Researcher: The surface this nanobody covers is mostly helical, a hydrophobic patch edged with polar and charged side chains. It belongs to an ArnR1-like winged helix-turn-helix domain-containing protein from Nitrososphaera.

The target sequence is: MREMIKNRSRQQIISSILEEAEGKGGAKKTAIMYGAYLSVSQLNGYLDLLKENGMLEYTTETRCYHTTEKGANFRKVYDEVAQVLRPKEGRFR

The starting nanobody is: QVKLQESGGGLVQPGGSLRLSCASSVPINNILFVGWYRQAPGKQRELVAGILELIPPIYADSVKGRFTISRDDAKNTVFLQMNSLTTEDTAVYYCNAKVDRGRQGYNYWGQGTQVTVSS

Here is the predicted structure of the unmutated complex.
Amino acid sequence: MREMIKNRSRQQIISSILEEAEGKGGAKKTAIMYGAYLSVSQLNGYLDLLKENGMLEYTTETRCYHTTEKGANFRKVYDEVAQVLRPKEGRFR
Amino acid sequence: QVKLQESGGGLVQPGGSLRLSCASSVPINNILFVGWYRQAPGKQRELVAGILELIPPIYADSVKGRFTISRDDAKNTVFLQMNSLTTEDTAVYYCNAKVDRGRQGYNYWGQGTQVTVSS
């Protein structure tokens, strides 16, 4: 079942979080929240999931999340296979 | 490092079914992605179905509703159940694993198993 407005898939949300935290120095929780368009409740759940699975790390000194090598590899694999998931509208990317 | 061995291919009539298996030399719960690709004569290798960690199984549009990918972690084996086969499904089917190793190639392939759908 699909919402009329913003029914993003789980993998789209995960990819957005990992992208936000992939930059040099990582990202603060609030930057991830706004960059990935998540509520606080949604974000906390995904942060726990991604840390448990080794895709995201938290650095207490900087209060930043950073995408791990595994998280970056997840994004790379997702990009390679995501063409099958996209609508057949022929996006140039 | 990772060795993949496919089995279960063969000759089948249109409308028939086959179940492919891919045995892995390492625990598949250590593998970021496992999946099936196929290559028909004169065509490029294409993704058929895959399991990427944390998300639902992925299927090509041409096989949705007919094929089912699954895994058995205890047996380190990935399966592809193929139902309602047509001649367009004729191809060599390859098992693929993408592992979480940054400095070594992360992409491993089996040798392939032939699936032929013919009257």

Modeller: Every structure and binding outcome here is computed, not measured. Numbering runs sequentially along each chain, without an antibody scheme, and substitutions are always in the binder.

Researcher: Is the variant with L52Q and I58S predicted to be the better binder?

Modeller: No, predicted worse, so the starting design stays. In CDR2, Gln52 keeps the leucine's contacts with target Phe74, Val77 and Tyr78 and hydrogen-bonds to the Phe74 backbone. Ser58 still meets target Leu85 and bonds to Arg86. The new hydrogen bonds may not repay the cost of burying polar groups against hydrophobic ones.

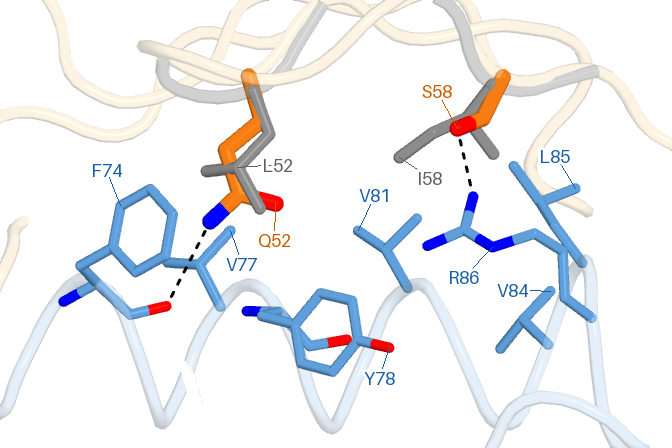
L52Q and I58S near target Phe74, Tyr78, Leu85 and Arg86, with old side chains gray, new ones orange and target residues blue. Dashes in these pictures mark polar contacts in a single prediction; the text counts only contacts that most of the models share.

Researcher: What verdict would you give E53M, L54Y, D100N and R101F together?

Modeller: Very unfavourable; predicted binding drops sharply. Previously, binder Glu53 formed a salt bridge with target Lys70, Leu54 rested against target Leu49, Asn53 and Met55, and Asp100 bonded to target Asn73. The variant cannot be placed reliably, so contacts cannot identify the cause.

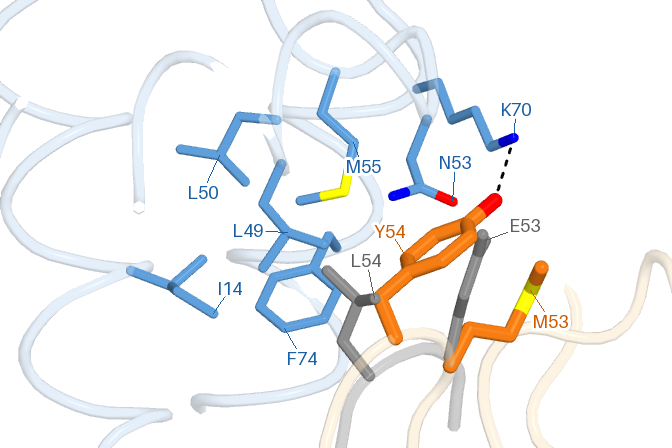
L54Y and E53M with target Leu49, Asn53, Met55 and Lys70.

Researcher: Would I31F with R103S make a stronger or a weaker candidate?

Modeller: Neither; it seems equivalent in the prediction. Binder position 31 makes no lasting contact either way. Arg103 only grazed target Glu69, and Ser103 gains a backbone hydrogen bond there without evident benefit. Neither substitution is kept.

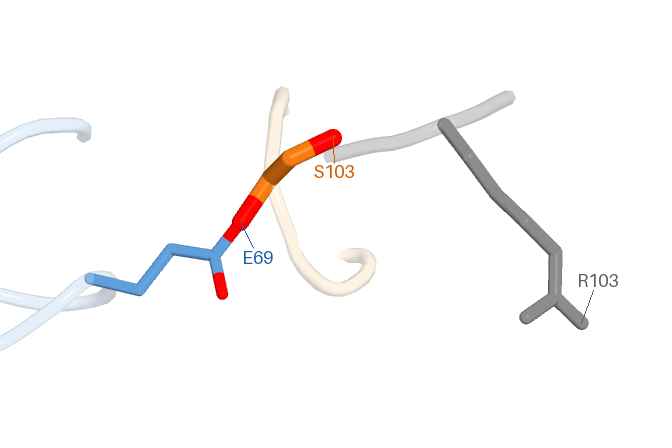
R103S beside target Glu69, with the old binder overlaid on the new pose.

Researcher: Rank L54I with P56G against the running best: which binds more strongly?

Modeller: The variant is predicted stronger and becomes the running best. Binder Ile54 retains contact with target Arg10, Asn53 and Met55, and trades Leu49 for Ile14 and Phe74. Gly56 loses the proline's faint touch on target Gln11. Isoleucine's branching may suit this hydrophobic recess, but the trial doesn't separate the substitutions.

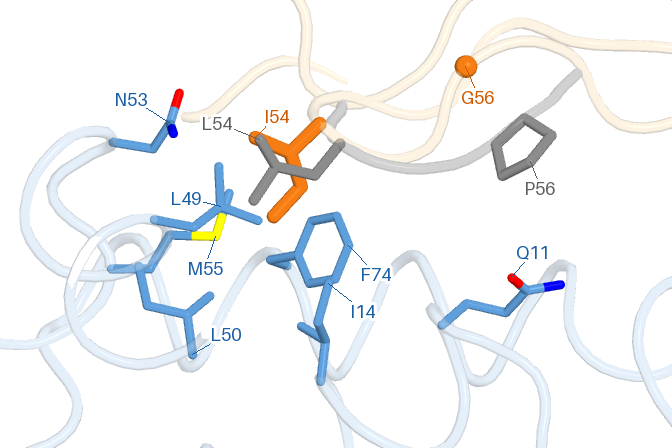
L54I and P56G near target Gln11, Ile14, Met55 and Phe74.

Researcher: Is the D100S variant predicted to be the better binder?

Modeller: Yes, predicted better, and it carries forward. In CDR3, Ser100 keeps the contact with target Lys70 and the hydrogen bond to Asn73, and now nestles against that asparagine. Binder Gln104 adds a backbone hydrogen bond to it too. A small, neutral hydroxyl probably lets the loop settle closer.

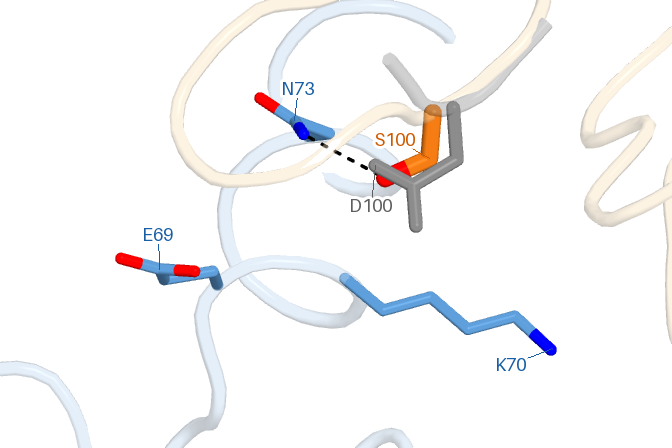
D100S beside target Glu69, Lys70 and Asn73.

Researcher: What is your verdict on N29S, E53A, I55V and I58M?

Modeller: Favourable; computed binding goes up, and all four join the running best. Binder Met58 leaves target Val81 but extends from Leu85 to Arg86 and Pro87. Val55 still meets target Gln11, and position 29 stays off the interface. Ala53 gives up the salt bridge to target Lys70, which therefore looks dispensable. Methionine's reach may help, though no substitution is isolated.

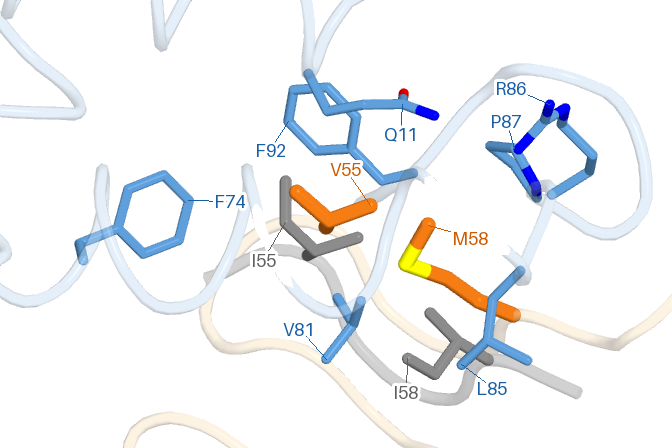
I58M and I55V with target Gln11, Leu85, Arg86 and Pro87.

Researcher: Would G50E be a stronger or a weaker candidate?

Modeller: Far weaker, the prediction suggests. Binder Gly50 lay just within reach of target Leu85, and with glutamate no trustworthy arrangement emerges. There may be little room for a side chain here, especially a charged one facing hydrophobic surface.

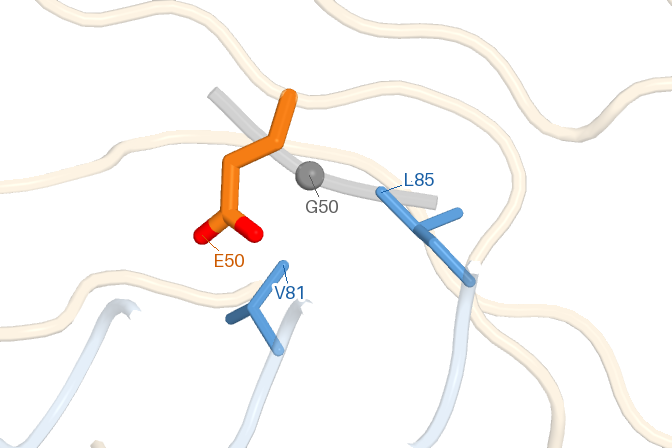
G50E near target Val81 and Leu85.

Researcher: How does S100R rank against the running best?

Modeller: The running best is expected to bind more strongly. Binder Arg100 preserves serine's hydrogen bond to target Asn73, but leaves Lys70 for Lys76 and Val77. Its positive charge sits close to target Lys76, so repulsion is a plausible cost.

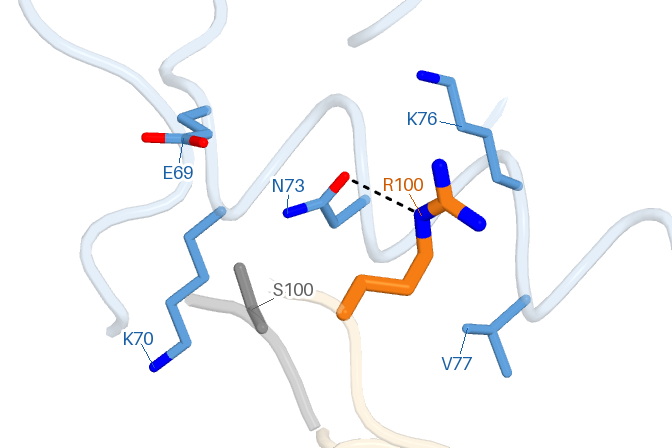
S100R among target Lys70, Asn73, Lys76 and Val77.

Researcher: Is F33I with I54P predicted to be better?

Modeller: No, predicted much worse. In CDR1, Phe33 spanned target Val77, Val81 and Leu85, whereas Ile33 reaches only Val77. Pro54 gains target Leu49 but loses Ile14 and Phe74, and binder Lys98 loses its salt bridge to target Glu80. Reduced hydrophobic coverage or proline's constraint on the backbone could be responsible.

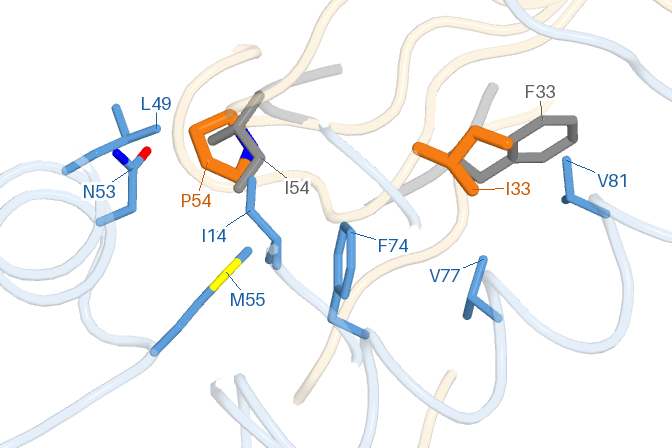
I54P and F33I with target Ile14, Phe74, Val77 and Val81.

Researcher: What verdict goes to G50M, V55M, Y59V and R101H?

Modeller: Strongly unfavourable; modelled binding falls a long way. Binder Met50 gains contact with target Val81 and Leu85, and binder Met55 adds target Ile14 and Phe74. However, Val59 loses the tyrosine's backbone pairing with target Arg86 and its contact with Lys88, while His101 loses a marginal touch on target Asn73. The salt bridge to target Glu80 also goes. Added bulk may displace the binder from its existing contacts.

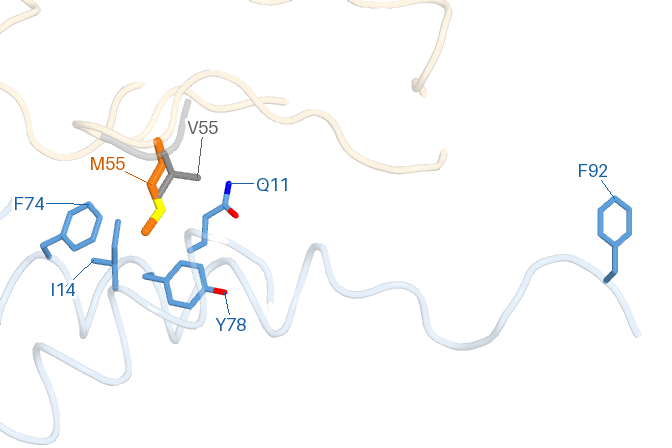
V55M near target Gln11, Ile14 and Phe74.

Researcher: Would G56R make a stronger or a weaker candidate?

Modeller: Weaker, it seems from the prediction. Binder Gly56 had no persistent contact, and arginine only skims target Gln11 and Glu89. These contacts don't explain the decline, though the loop may benefit from glycine's flexibility.

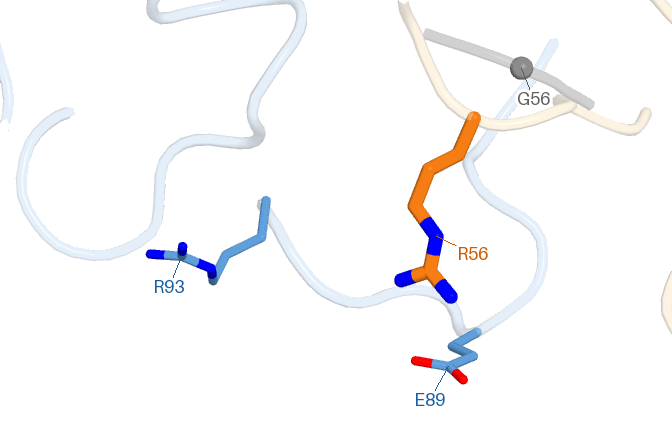
G56R with target Glu89 and Arg93.

Researcher: Rank G50T with S100N against the running best.

Modeller: The running best is predicted to bind far more strongly. Binder Thr50 brushes target Val81 instead of Leu85, and binder Phe33 also loses Leu85. Asn100 touches target Asn73 but lacks serine's hydrogen bond and its contact with Lys70. Either crowding at position 50 or the missing bond could matter.

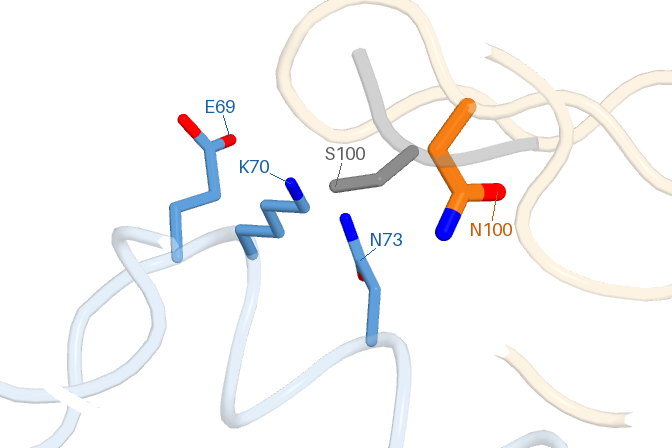
S100N beside target Glu69, Lys70 and Asn73.

Researcher: Is the variant with L52V and I54F predicted to bind better?

Modeller: No, predicted worse. The shorter Val52 holds target Phe74 but loses Tyr78, while Phe54 exchanges target Ile14 for Leu49. Both remain hydrophobic, which suggests that shape matters too.

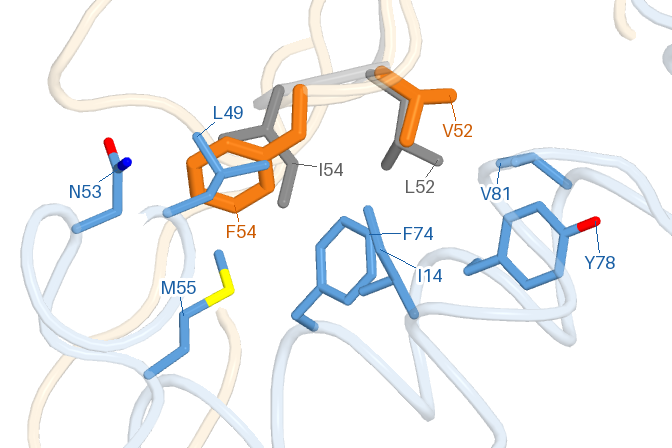
I54F and L52V near target Ile14, Leu49, Phe74 and Tyr78.

Researcher: What verdict would you give A53L?

Modeller: Neutral; predicted binding is flat, so alanine stays. Binder Leu53 leans on target Met55, which alanine scarcely reached, but binder Ile54 loses target Phe74. The gain and loss may cancel.

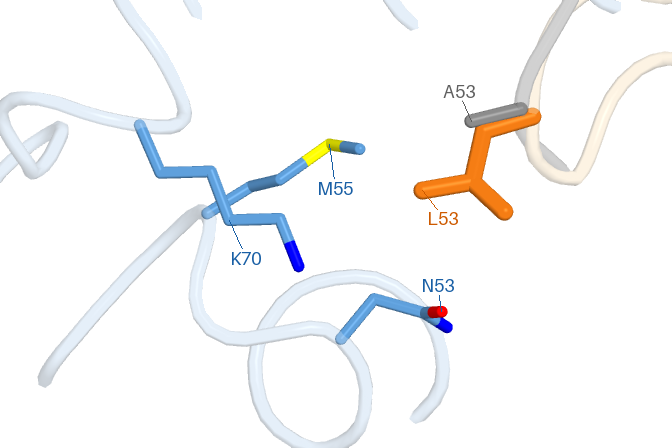
A53L beside target Asn53, Met55 and Lys70.

Researcher: Would L52F, Y59H, S100A and G102V together be stronger or weaker?

Modeller: Weaker, as modelled. Binder Phe52 adds target Val77 and Val81 to the leucine's contacts. His59 keeps the backbone pairing with target Arg86 but loses Lys88. Ala100 has no hydroxyl, though it makes a backbone hydrogen bond with target Asn73, and binder positions 102 and 104 lose theirs. A loosened CDR3 may outweigh the extra hydrophobic contact.

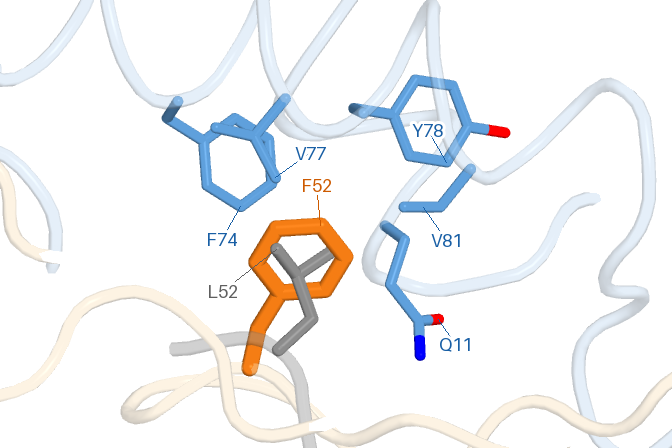
L52F among target Phe74, Val77, Tyr78 and Val81.

Researcher: Which binds more strongly, the running best or a variant with L32A, A53Y, I54L and G102M?

Modeller: Neither; they are predicted equivalent, and the running best stays. Binder Tyr53 adds hydrogen bonds with target Asn53 and Tyr78 and lies against Met55 and Phe74. Meanwhile, Ala32 trades target Lys70 and Asn73 for Val77, Leu54 shifts from target Ile14, Met55 and Phe74 to Arg10 and Leu49, and Met102 loses the backbone bond to target Asn73. These changes seem to offset one another.

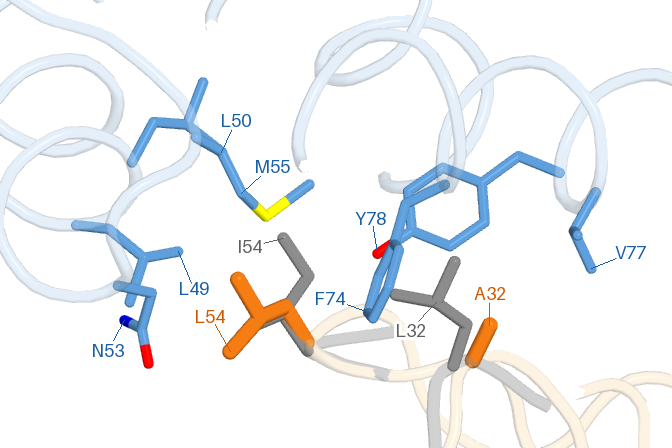
I54L and L32A with target Leu49, Asn53, Phe74 and Val77.

Researcher: Is K98L predicted to be the better binder?

Modeller: No, predicted worse. Binder Leu98 preserves the contact with target Val77 but cannot form lysine's salt bridge to Glu80. As this substitution comes alone, it is good evidence that the charge pair contributes.

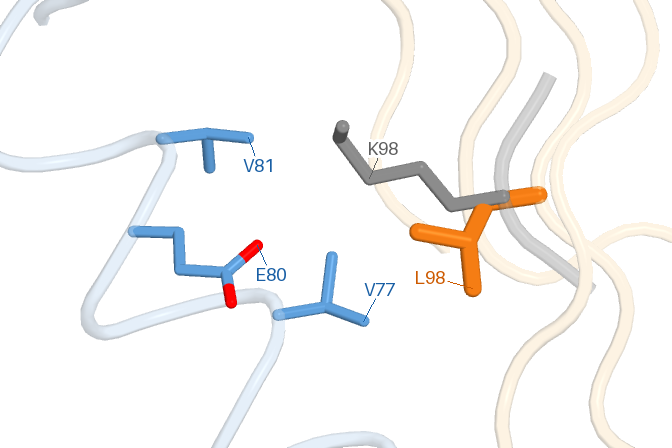
K98L near target Val77, Glu80 and Val81.

Researcher: What is your verdict on P57S?

Modeller: Neutral; expected binding is about level, and proline stays. Either residue only brushes target Pro87 and Lys88, so this position probably contributes little.

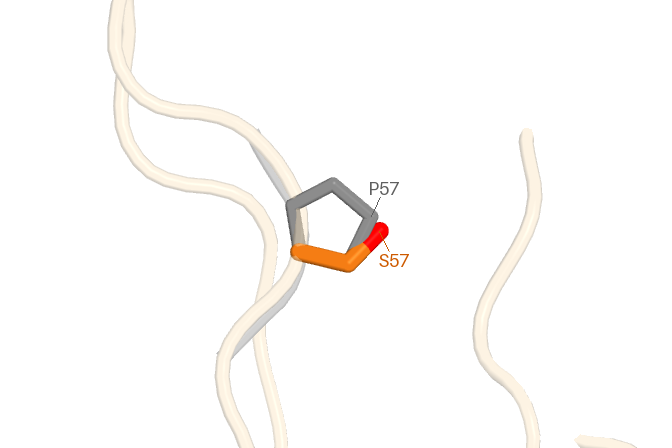
P57S, with no target residue close enough to be drawn.

Researcher: Which design is best overall?

Modeller: The one carrying N29S, E53A, L54I, I55V, P56G, I58M and D100S. It is predicted to bind far better than the start, with a confidently modelled interface.

Its sequence is: QVKLQESGGGLVQPGGSLRLSCASSVPISNILFVGWYRQAPGKQRELVAGILAIVGPMYADSVKGRFTISRDDAKNTVFLQMNSLTTEDTAVYYCNAKVSRGRQGYNYWGQGTQVTVSS

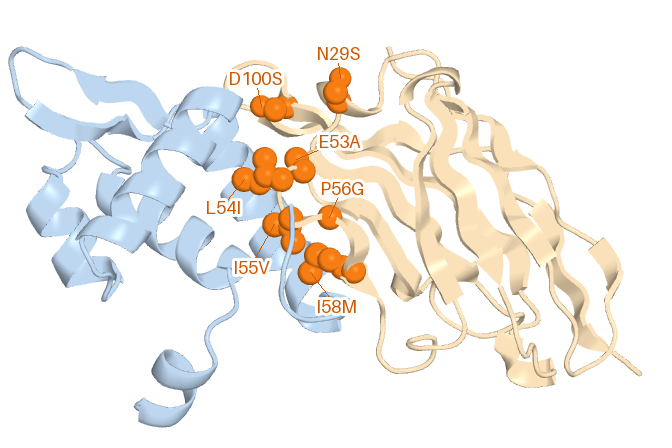
The whole final complex, with the target pale blue, the binder pale orange and side chains that differ from the start as orange spheres.

Researcher: What does this target want from a binder?

Modeller: The predictions favour a closely fitted hydrophobic centre. Binder Leu32, Phe33, framework Leu47 and Leu52 cover target Phe74, Val77, Tyr78, Val81 and Leu85. Aliphatic Ile54 fits by target Ile14, Met55 and Phe74, while the long Met58 and aromatic Tyr59 follow the target loop from Leu85 to Lys88. Support for these choices comes from contacts and combined substitutions, so individual credit is uncertain.

Single substitutions speak more clearly. They favour positive Lys98 opposite target Glu80, small, polar Ser100 beside target Asn73, and glycine over the charged replacements at binder positions 50 and 56. Binder positions 53 and 57 look tolerant.

The predictions argue against adding a side chain at binder position 50, where every trial fares far worse, and against either charge at 100. More tentatively, they discourage replacing Leu52 or Tyr59, shrinking Phe33, or putting proline or an aromatic ring at 54. Extra contacts seem to offer little when they come at the expense of the salt bridge to target Glu80 or the hydrogen bonds to target Asn73 and Arg86.